# Designing a minibinder against a DUF6876 domain-containing protein

Our target today is a DUF6876 domain-containing protein from *Elizabethkingia*, and our binder is a 79-residue minibinder.

Target sequence: MPKIKVNSANKNFIRSHSKWELYRFLDINITIGVKQLIDECDDIRKMIFSIRSNQKNIPIVEKFQIWNLKRLEPKICHFSLICDNGKGKILFSEVIDIFDFKYDELKLYSFGEIVVFP

Starting design: QELSPEEIKAPLLIYFARLMLMKYLGASDEDIEALKDEFLAEVKKNPKAFKEYAKENKKELKEKLGDEFKKVLKEFLGI

Structures and outcomes alike are computed here, not measured, so please hear every binding effect as a prediction.

## 1. P11F

We begin at Pro11, in the binder's first helix, where it packs against Trp20, a loop residue of the target. The substitution, P11F, puts a large aromatic ring there. What would you guess?

With P11F in place, the binder plausibly binds the target much worse, according to the prediction. The model no longer places the binder reliably, so there are no new contacts to read. Perhaps the ring is too bulky for the space beside Trp20. The parent stays as it was.

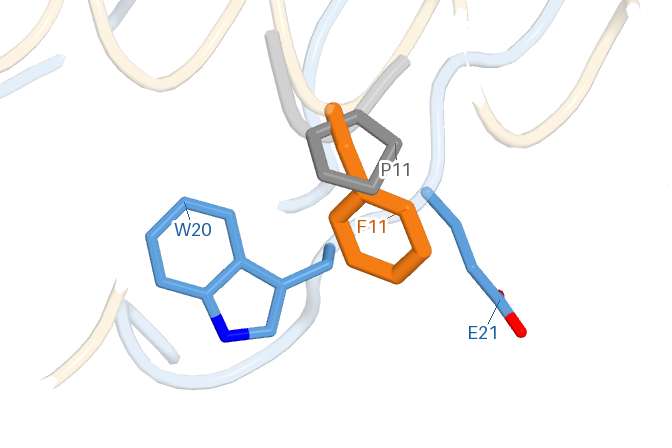
Close-up of P11F laid onto the earlier design's pose, near target residues Trp20 and Glu21, with the old side chain gray, the new one orange and the target blue. These views use one predicted model apiece and draw its polar contacts as dashes; the text counts only contacts that most of the models share.

## 2. R18H

Next comes Arg18, also in helix 1. Its side chain hydrogen bonds to the backbone of the target's His17. R18H swaps a long, charged side chain for a smaller ring.

For this candidate, predicted affinity relative to the parent stays about level. His18 gives up the bond at His17 and packs against the target's Val116 instead, while the binder's Lys9 loses its salt bridge with Glu113. A new nonpolar contact may offset the lost polar ones. The substitution is not carried forward.

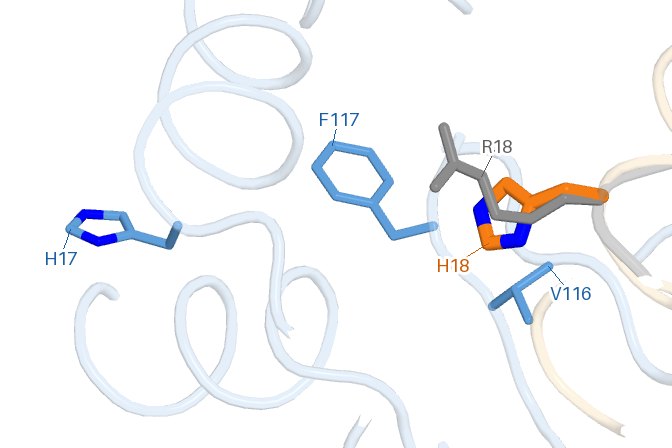
Close-up of R18H with target residues His17, Val116 and Phe117.

## 3. P11I, M20L and E63K

Now three substitutions at once. Pro11 we know from Trp20. Met20, in helix 1, packs against the target's Phe111, in a strand. Glu63, in helix 3, uses its backbone to hydrogen bond with the target's Lys63.

When P11I, M20L and E63K are applied together, contact with the target should weaken greatly, by prediction. The binder's placement becomes unreliable, so none of the three shows a dependable contact. E63K does bring a positive charge near Lys63, which might repel, but nothing here separates the three. We keep the parent.

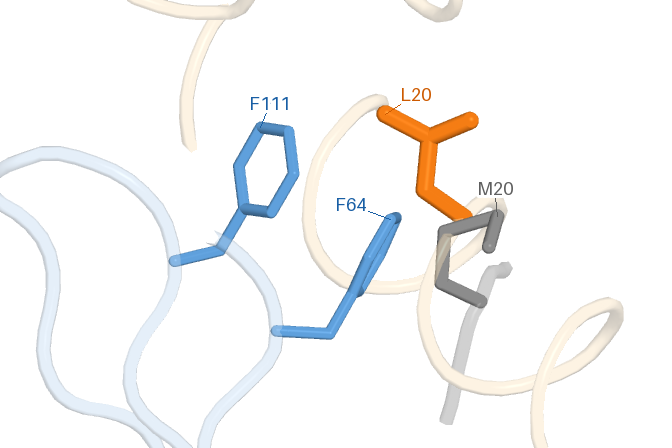
Close-up of M20L with target residues Phe64 and Phe111.

## 4. I14F, L21I and E38V

Ile14, in helix 1, packs on Trp20, Glu21 and Leu22 of the target. Leu21, in the same helix, packs on the target's Tyr109 and Pro118. Glu38, in helix 2, only grazes Trp20. The candidate carries I14F, L21I and E38V.

With all three in place, the binder plausibly binds the target much worse, again as a prediction. No trustworthy arrangement emerges. The larger ring at position 14 could crowd its neighbors, but the blame may lie with either of the others. The parent is unchanged.

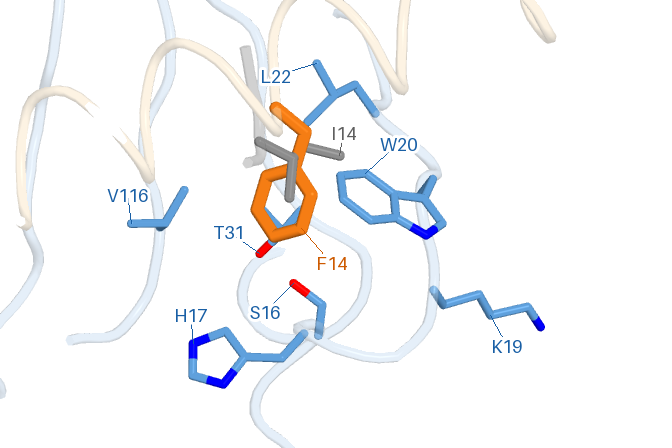
Close-up of I14F with target residues Ser16, His17, Lys19, Trp20, Leu22, Thr31 and Val116.

## 5. K9N, M20Y and Y24L

Three more in helix 1. Lys9 forms a salt bridge with the target's Glu113, Met20 packs on Phe111, and Tyr24 packs on Phe64, Ile66 and Gly86. The substitutions are K9N, M20Y and Y24L.

For this variant, predicted affinity for the target falls far below the parent's. The modelled pose is too uncertain to interpret. K9N removes a charge that pairs with Glu113, yet R18H also cost that bridge and stayed about level, so the missing bridge alone is a weak explanation. Nothing is carried forward.

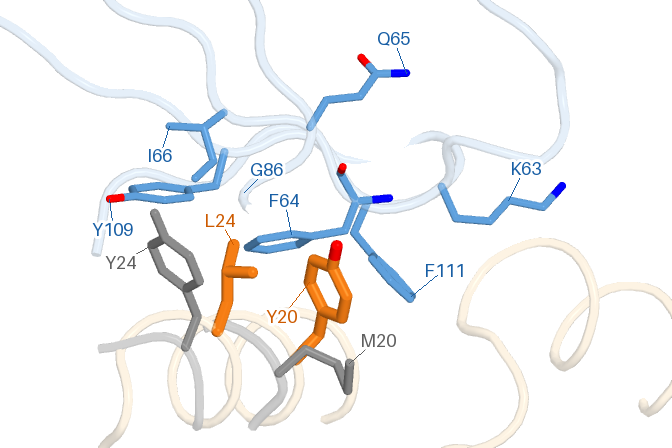
Close-up of Y24L and M20Y laid onto the earlier design's pose, with target residues including Phe64, Ile66, Gly86, Tyr109 and Phe111.

## 6. A10V, F16Y and L65I

Ala10, in helix 1, packs on the target's Glu21 and Leu22. Phe16, in the same helix, and Leu65, in helix 3, both pack on Phe111. The candidate combines A10V, F16Y and L65I.

When these are applied, contact with the target should weaken severely, the prediction says. The model finds no dependable seat for the binder. F16Y adds a polar hydroxyl to a ring that faces nonpolar Phe111, which may be unwelcome, though the trio leaves that unproven. The parent remains.

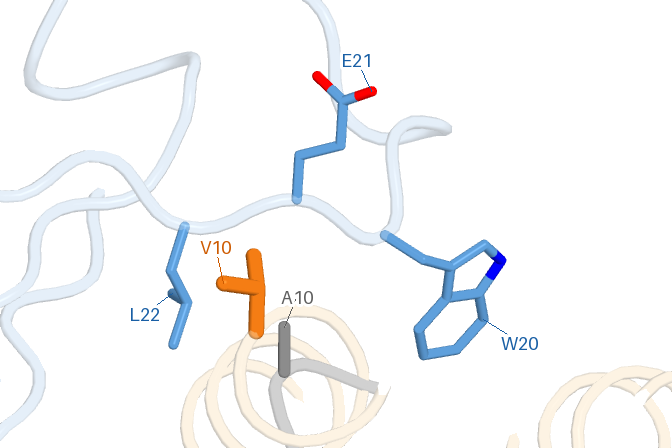
Close-up of A10V laid onto the earlier design's pose, with target residues Trp20, Glu21 and Leu22.

## 7. F16Y, L25A and E42D

F16Y returns, again where Phe16 meets the target's Phe111. With it come L25A, at a helix 1 residue lightly touching Tyr109, and E42D, at a helix 2 residue packed on Trp20.

With this set in place, the binder plausibly binds the target far worse, as predicted. Again no interface can be read with confidence. L25A trims nonpolar bulk near Tyr109, which might hurt, but we cannot yet divide the loss among the three. The parent holds.

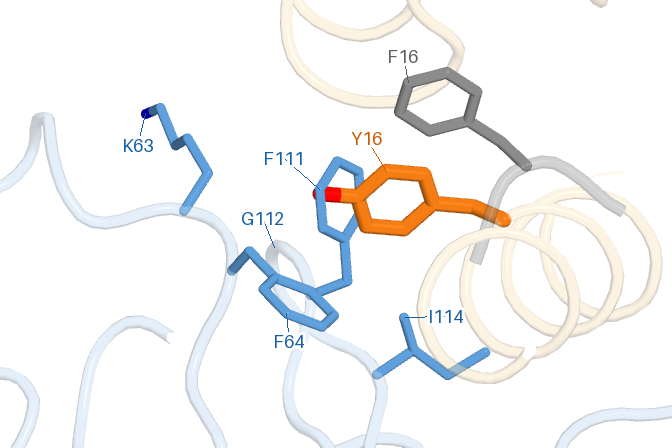
Close-up of F16Y laid onto the earlier design's pose, with target residues Lys63, Phe64, Phe111, Gly112 and Ile114.

## 8. E42D

Here is one of those substitutions alone. Glu42 packs on the target's Trp20, and E42D keeps the negative charge while shortening the side chain.

For the E42D variant, predicted affinity relative to the parent falls sharply. The binder's position is no longer dependable. Since the charge is the same, the lost length is a reasonable suspect. This also shows that E42D is enough, without partners, for a large predicted loss. The parent keeps Glu42.

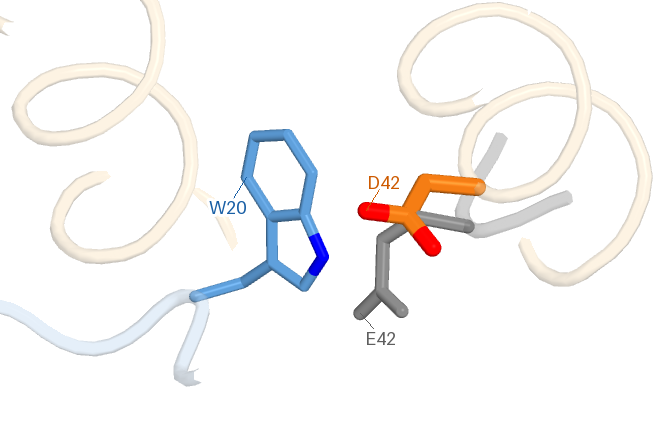
Close-up of E42D laid onto the earlier design's pose, with target residue Trp20.

## 9. E38L, F39I and E63F

In helix 2, Glu38 grazes the target's Trp20 and Phe39 packs on it. In helix 3, Glu63 makes its backbone hydrogen bond to Lys63. The substitutions are E38L, F39I and E63F.

When all three are applied, contact with the target should weaken greatly, in the model's estimate. No new contact can be trusted. F39I removes an aromatic ring beside Trp20, a possible cost, but it is not isolated. We return to the parent.

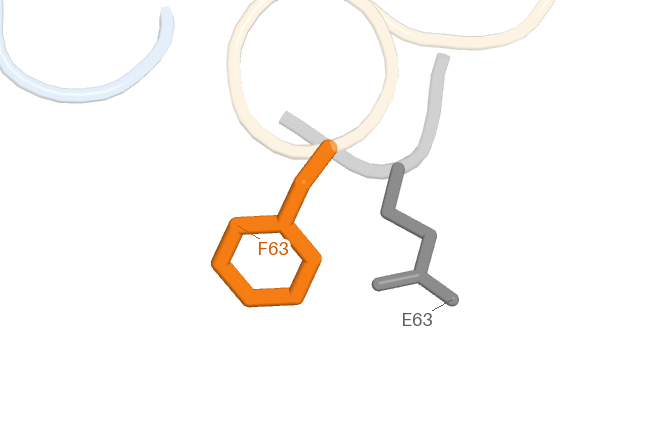
Close-up of E63F, with no target residue close enough to be drawn.

## 10. A10G, P11V and A17V

Back to helix 1. Ala10 packs on the target's Glu21 and Leu22, Pro11 packs on Trp20, and Ala17 lightly touches Phe111 and Val116. We now have A10G, P11V and A17V.

With these in place, the binder plausibly binds the target much worse, by prediction. The pose dissolves into uncertainty. A10G removes the small side chain facing Leu22, which may matter, but any of the three could be responsible. None is kept.

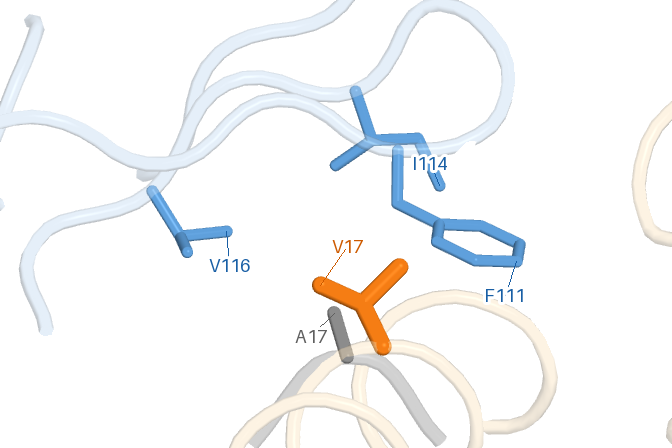
Close-up of A17V with target residues Phe111, Ile114 and Val116.

## 11. L3M

Leu3 sits in a loop near the start of the binder and has no steady contact with the target. L3M exchanges one nonpolar side chain for another.

For the L3M variant, predicted affinity stays about level with the parent's. Met3 has no steady target contact either, which probably explains the quiet result. The parent keeps Leu3.

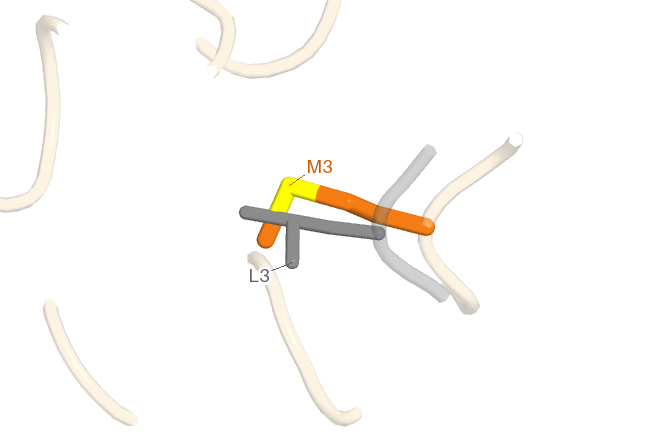
Close-up of L3M, with no target residue close enough to be drawn.

## 12. E63M

Glu63 comes up by itself this time. Its backbone hydrogen bonds to the target's Lys63, and E63M replaces the charged side chain with a nonpolar one.

When E63M is applied, predicted contact with the target should persist about unchanged. Met63 makes the same backbone bond, which likely depends little on the side chain. The substitution is not adopted.

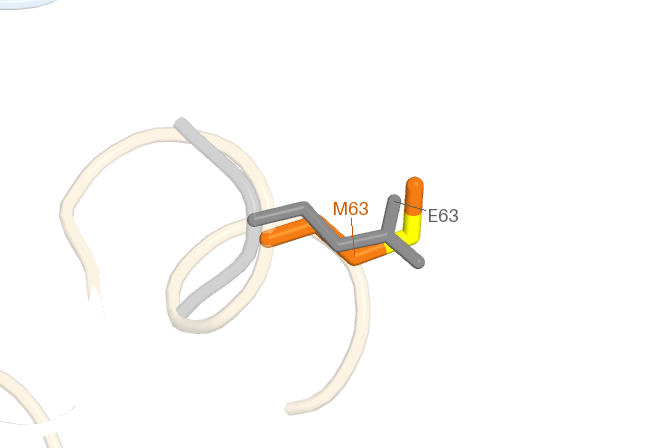
Close-up of E63M, with no target residue close enough to be drawn.

## 13. A17D

Ala17 lightly touches the target's Phe111 and Val116. A17D places a negative charge there.

With A17D in place, the binder plausibly binds the target far worse, the prediction suggests. No reliable pose remains. A charge facing nonpolar strand residues is a likely problem. The parent stays with alanine.

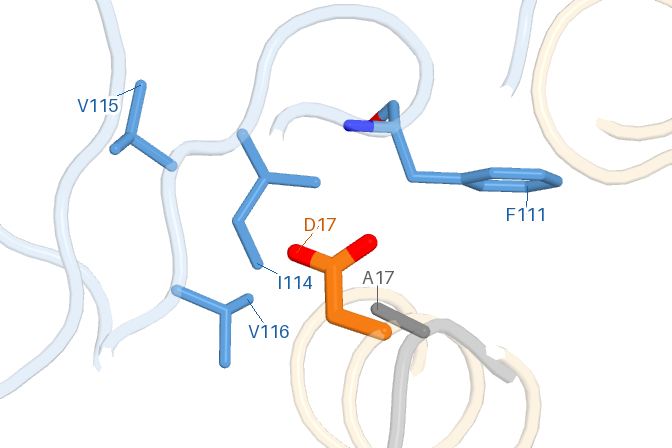
Close-up of A17D laid onto the earlier design's pose, with target residues Phe111, Ile114, Val115 and Val116.

## 14. Y24H

Tyr24 packs on the target's Phe64, Ile66 and Gly86. Y24H offers a smaller, more polar ring.

For the Y24H variant, predicted affinity relative to the parent rises clearly. His24 still packs on Phe64 and now on Lys87. Its side chain hydrogen bonds to the backbone of Asn85, and its own backbone bonds to Lys87. Elsewhere, Ile14 reaches Thr31, Ala17 packs on Phe111, and Arg18 bonds to the backbone of Phe117. Meanwhile Lys9 and Lys64 lose their salt bridges with Glu113, and Glu63 loses its bond to Lys63. The polar ring may suit this loop better. Y24H is carried forward into a new parent.

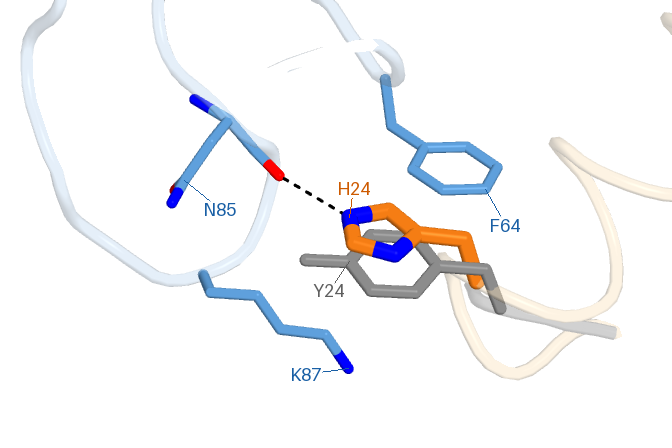
Close-up of Y24H, with the old binder laid onto the new pose, and target residues Phe64, Asn85 and Lys87.

## 15. A10N, P11V and L21F

In this parent, Ala10 packs on the target's Glu21 and Leu22, Pro11 on Trp20, and Leu21 on Phe64, Tyr109 and Phe111. The candidate brings A10N, P11V and L21F.

When the three are applied, contact with the target should strengthen clearly, as a prediction. Phe21 keeps its partners and adds Gln65 and Ser110. Val11 stays on Trp20, and Asn10 keeps only Leu22. Arg18 gains a bond to the backbone of Pro118, while Phe39 leaves Trp20. The larger aromatic ring at 21 probably helps, though the trio shares the credit. All three join the parent.

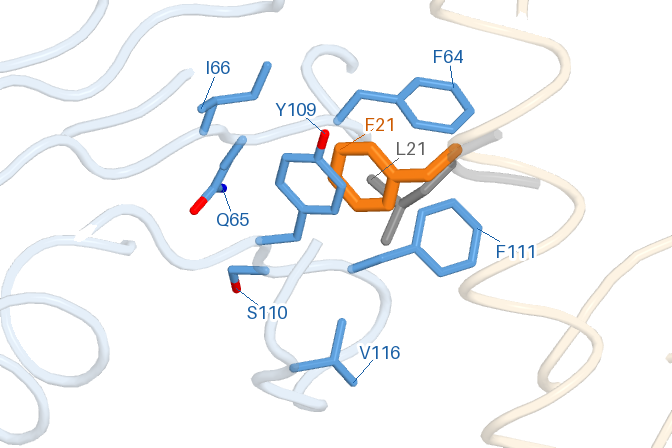
Close-up of L21F with target residues Phe64, Gln65, Ile66, Tyr109, Ser110, Phe111 and Val116.

## 16. N46D

Asn46 lies in a binder loop without a steady target contact. N46D adds a negative charge.

With N46D in place, the binder plausibly binds the target about the same, by prediction. Asp46 finds no steady contact either, so little change is unsurprising. The parent keeps Asn46.

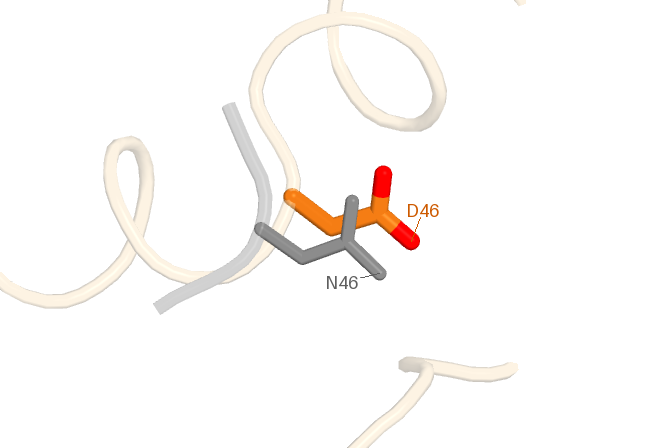
Close-up of N46D, with no target residue close enough to be drawn.

## 17. Y15A, A17V and R18H

All three sit in helix 1. Tyr15 packs on the target's Trp20, Ala17 on Phe111, and Arg18 hydrogen bonds to the backbone of Phe117 and Pro118. The substitutions are Y15A, A17V and R18H.

For this variant, predicted affinity relative to the parent rises clearly. Ala15 still packs on Trp20. Val17 spans Phe111, Ile114 and Val116, and His18 bonds to Ser16 while packing on Ser16 and Val116. Glu38 gains His17, while Phe16 loses Phe111. Valine's added nonpolar bulk plausibly suits the strand, but the gain belongs to the set. All three are carried forward.

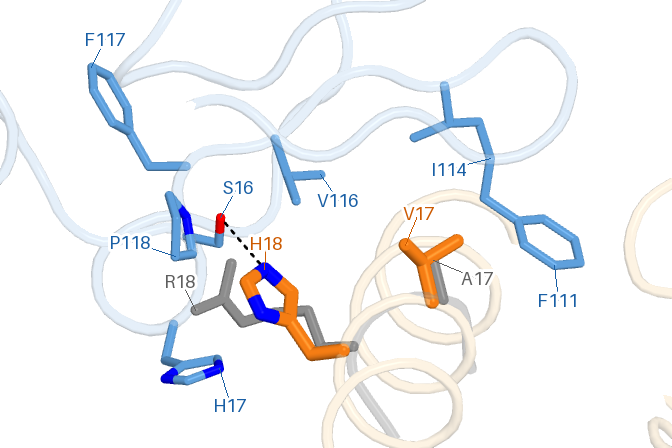
Close-up of R18H and A17V with target residues Ser16, His17, Phe111, Ile114, Val116, Phe117 and Pro118.

## The final design

That last candidate is the overall best, predicted to bind far better than the starting design. It carries A10N, P11V, Y15A, A17V, R18H, L21F and Y24H.

Final design: QELSPEEIKNVLLIAFVHLMFMKHLGASDEDIEALKDEFLAEVKKNPKAFKEYAKENKKELKEKLGDEFKKVLKEFLGI

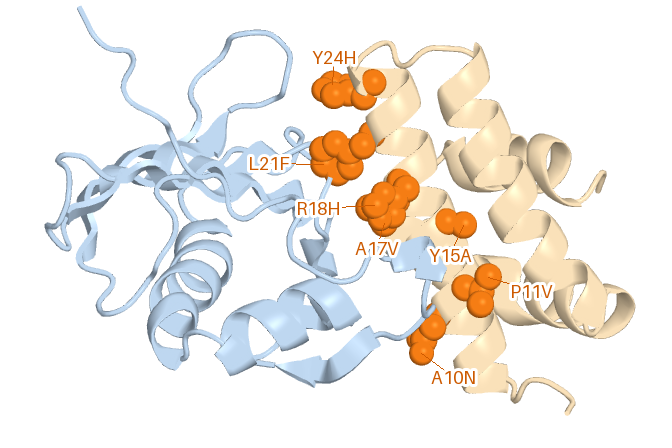
The whole final complex, target pale blue and binder pale orange, with the side chains that differ from the start as orange spheres.

## What this target wants from a binder

The predictions favor a first helix that carries most of the interface. Near Trp20 and Leu22, they favor Ile14 and modest side chains at 11 and 15. Phenylalanine at 11 fails alone, while valine there appears in both a losing and a winning set, so its value depends on context.

Along the strands, position 17 wants something small and nonpolar. Aspartate fails alone, and valine, like P11V, has mixed company. Position 21 seems to welcome an aromatic ring across Phe64, Tyr109 and Phe111, though L21F is never tested alone. Position 24 gives the clearest gain: histidine, with a polar ring for the loop at Asn85 and Lys87. At 18, histidine is level alone and part of a winning set.

In helix 2, the predictions favor keeping Glu42 at full length. The salt bridges to Glu113 look dispensable, since Y24H improves the prediction without them. Positions 3, 46 and 63 tolerate the single substitutions tried, so they offer little leverage. Above all, avoid oversized side chains at 11 and negative charge at 17, and treat F16Y with caution: it appears only in losing sets, never alone.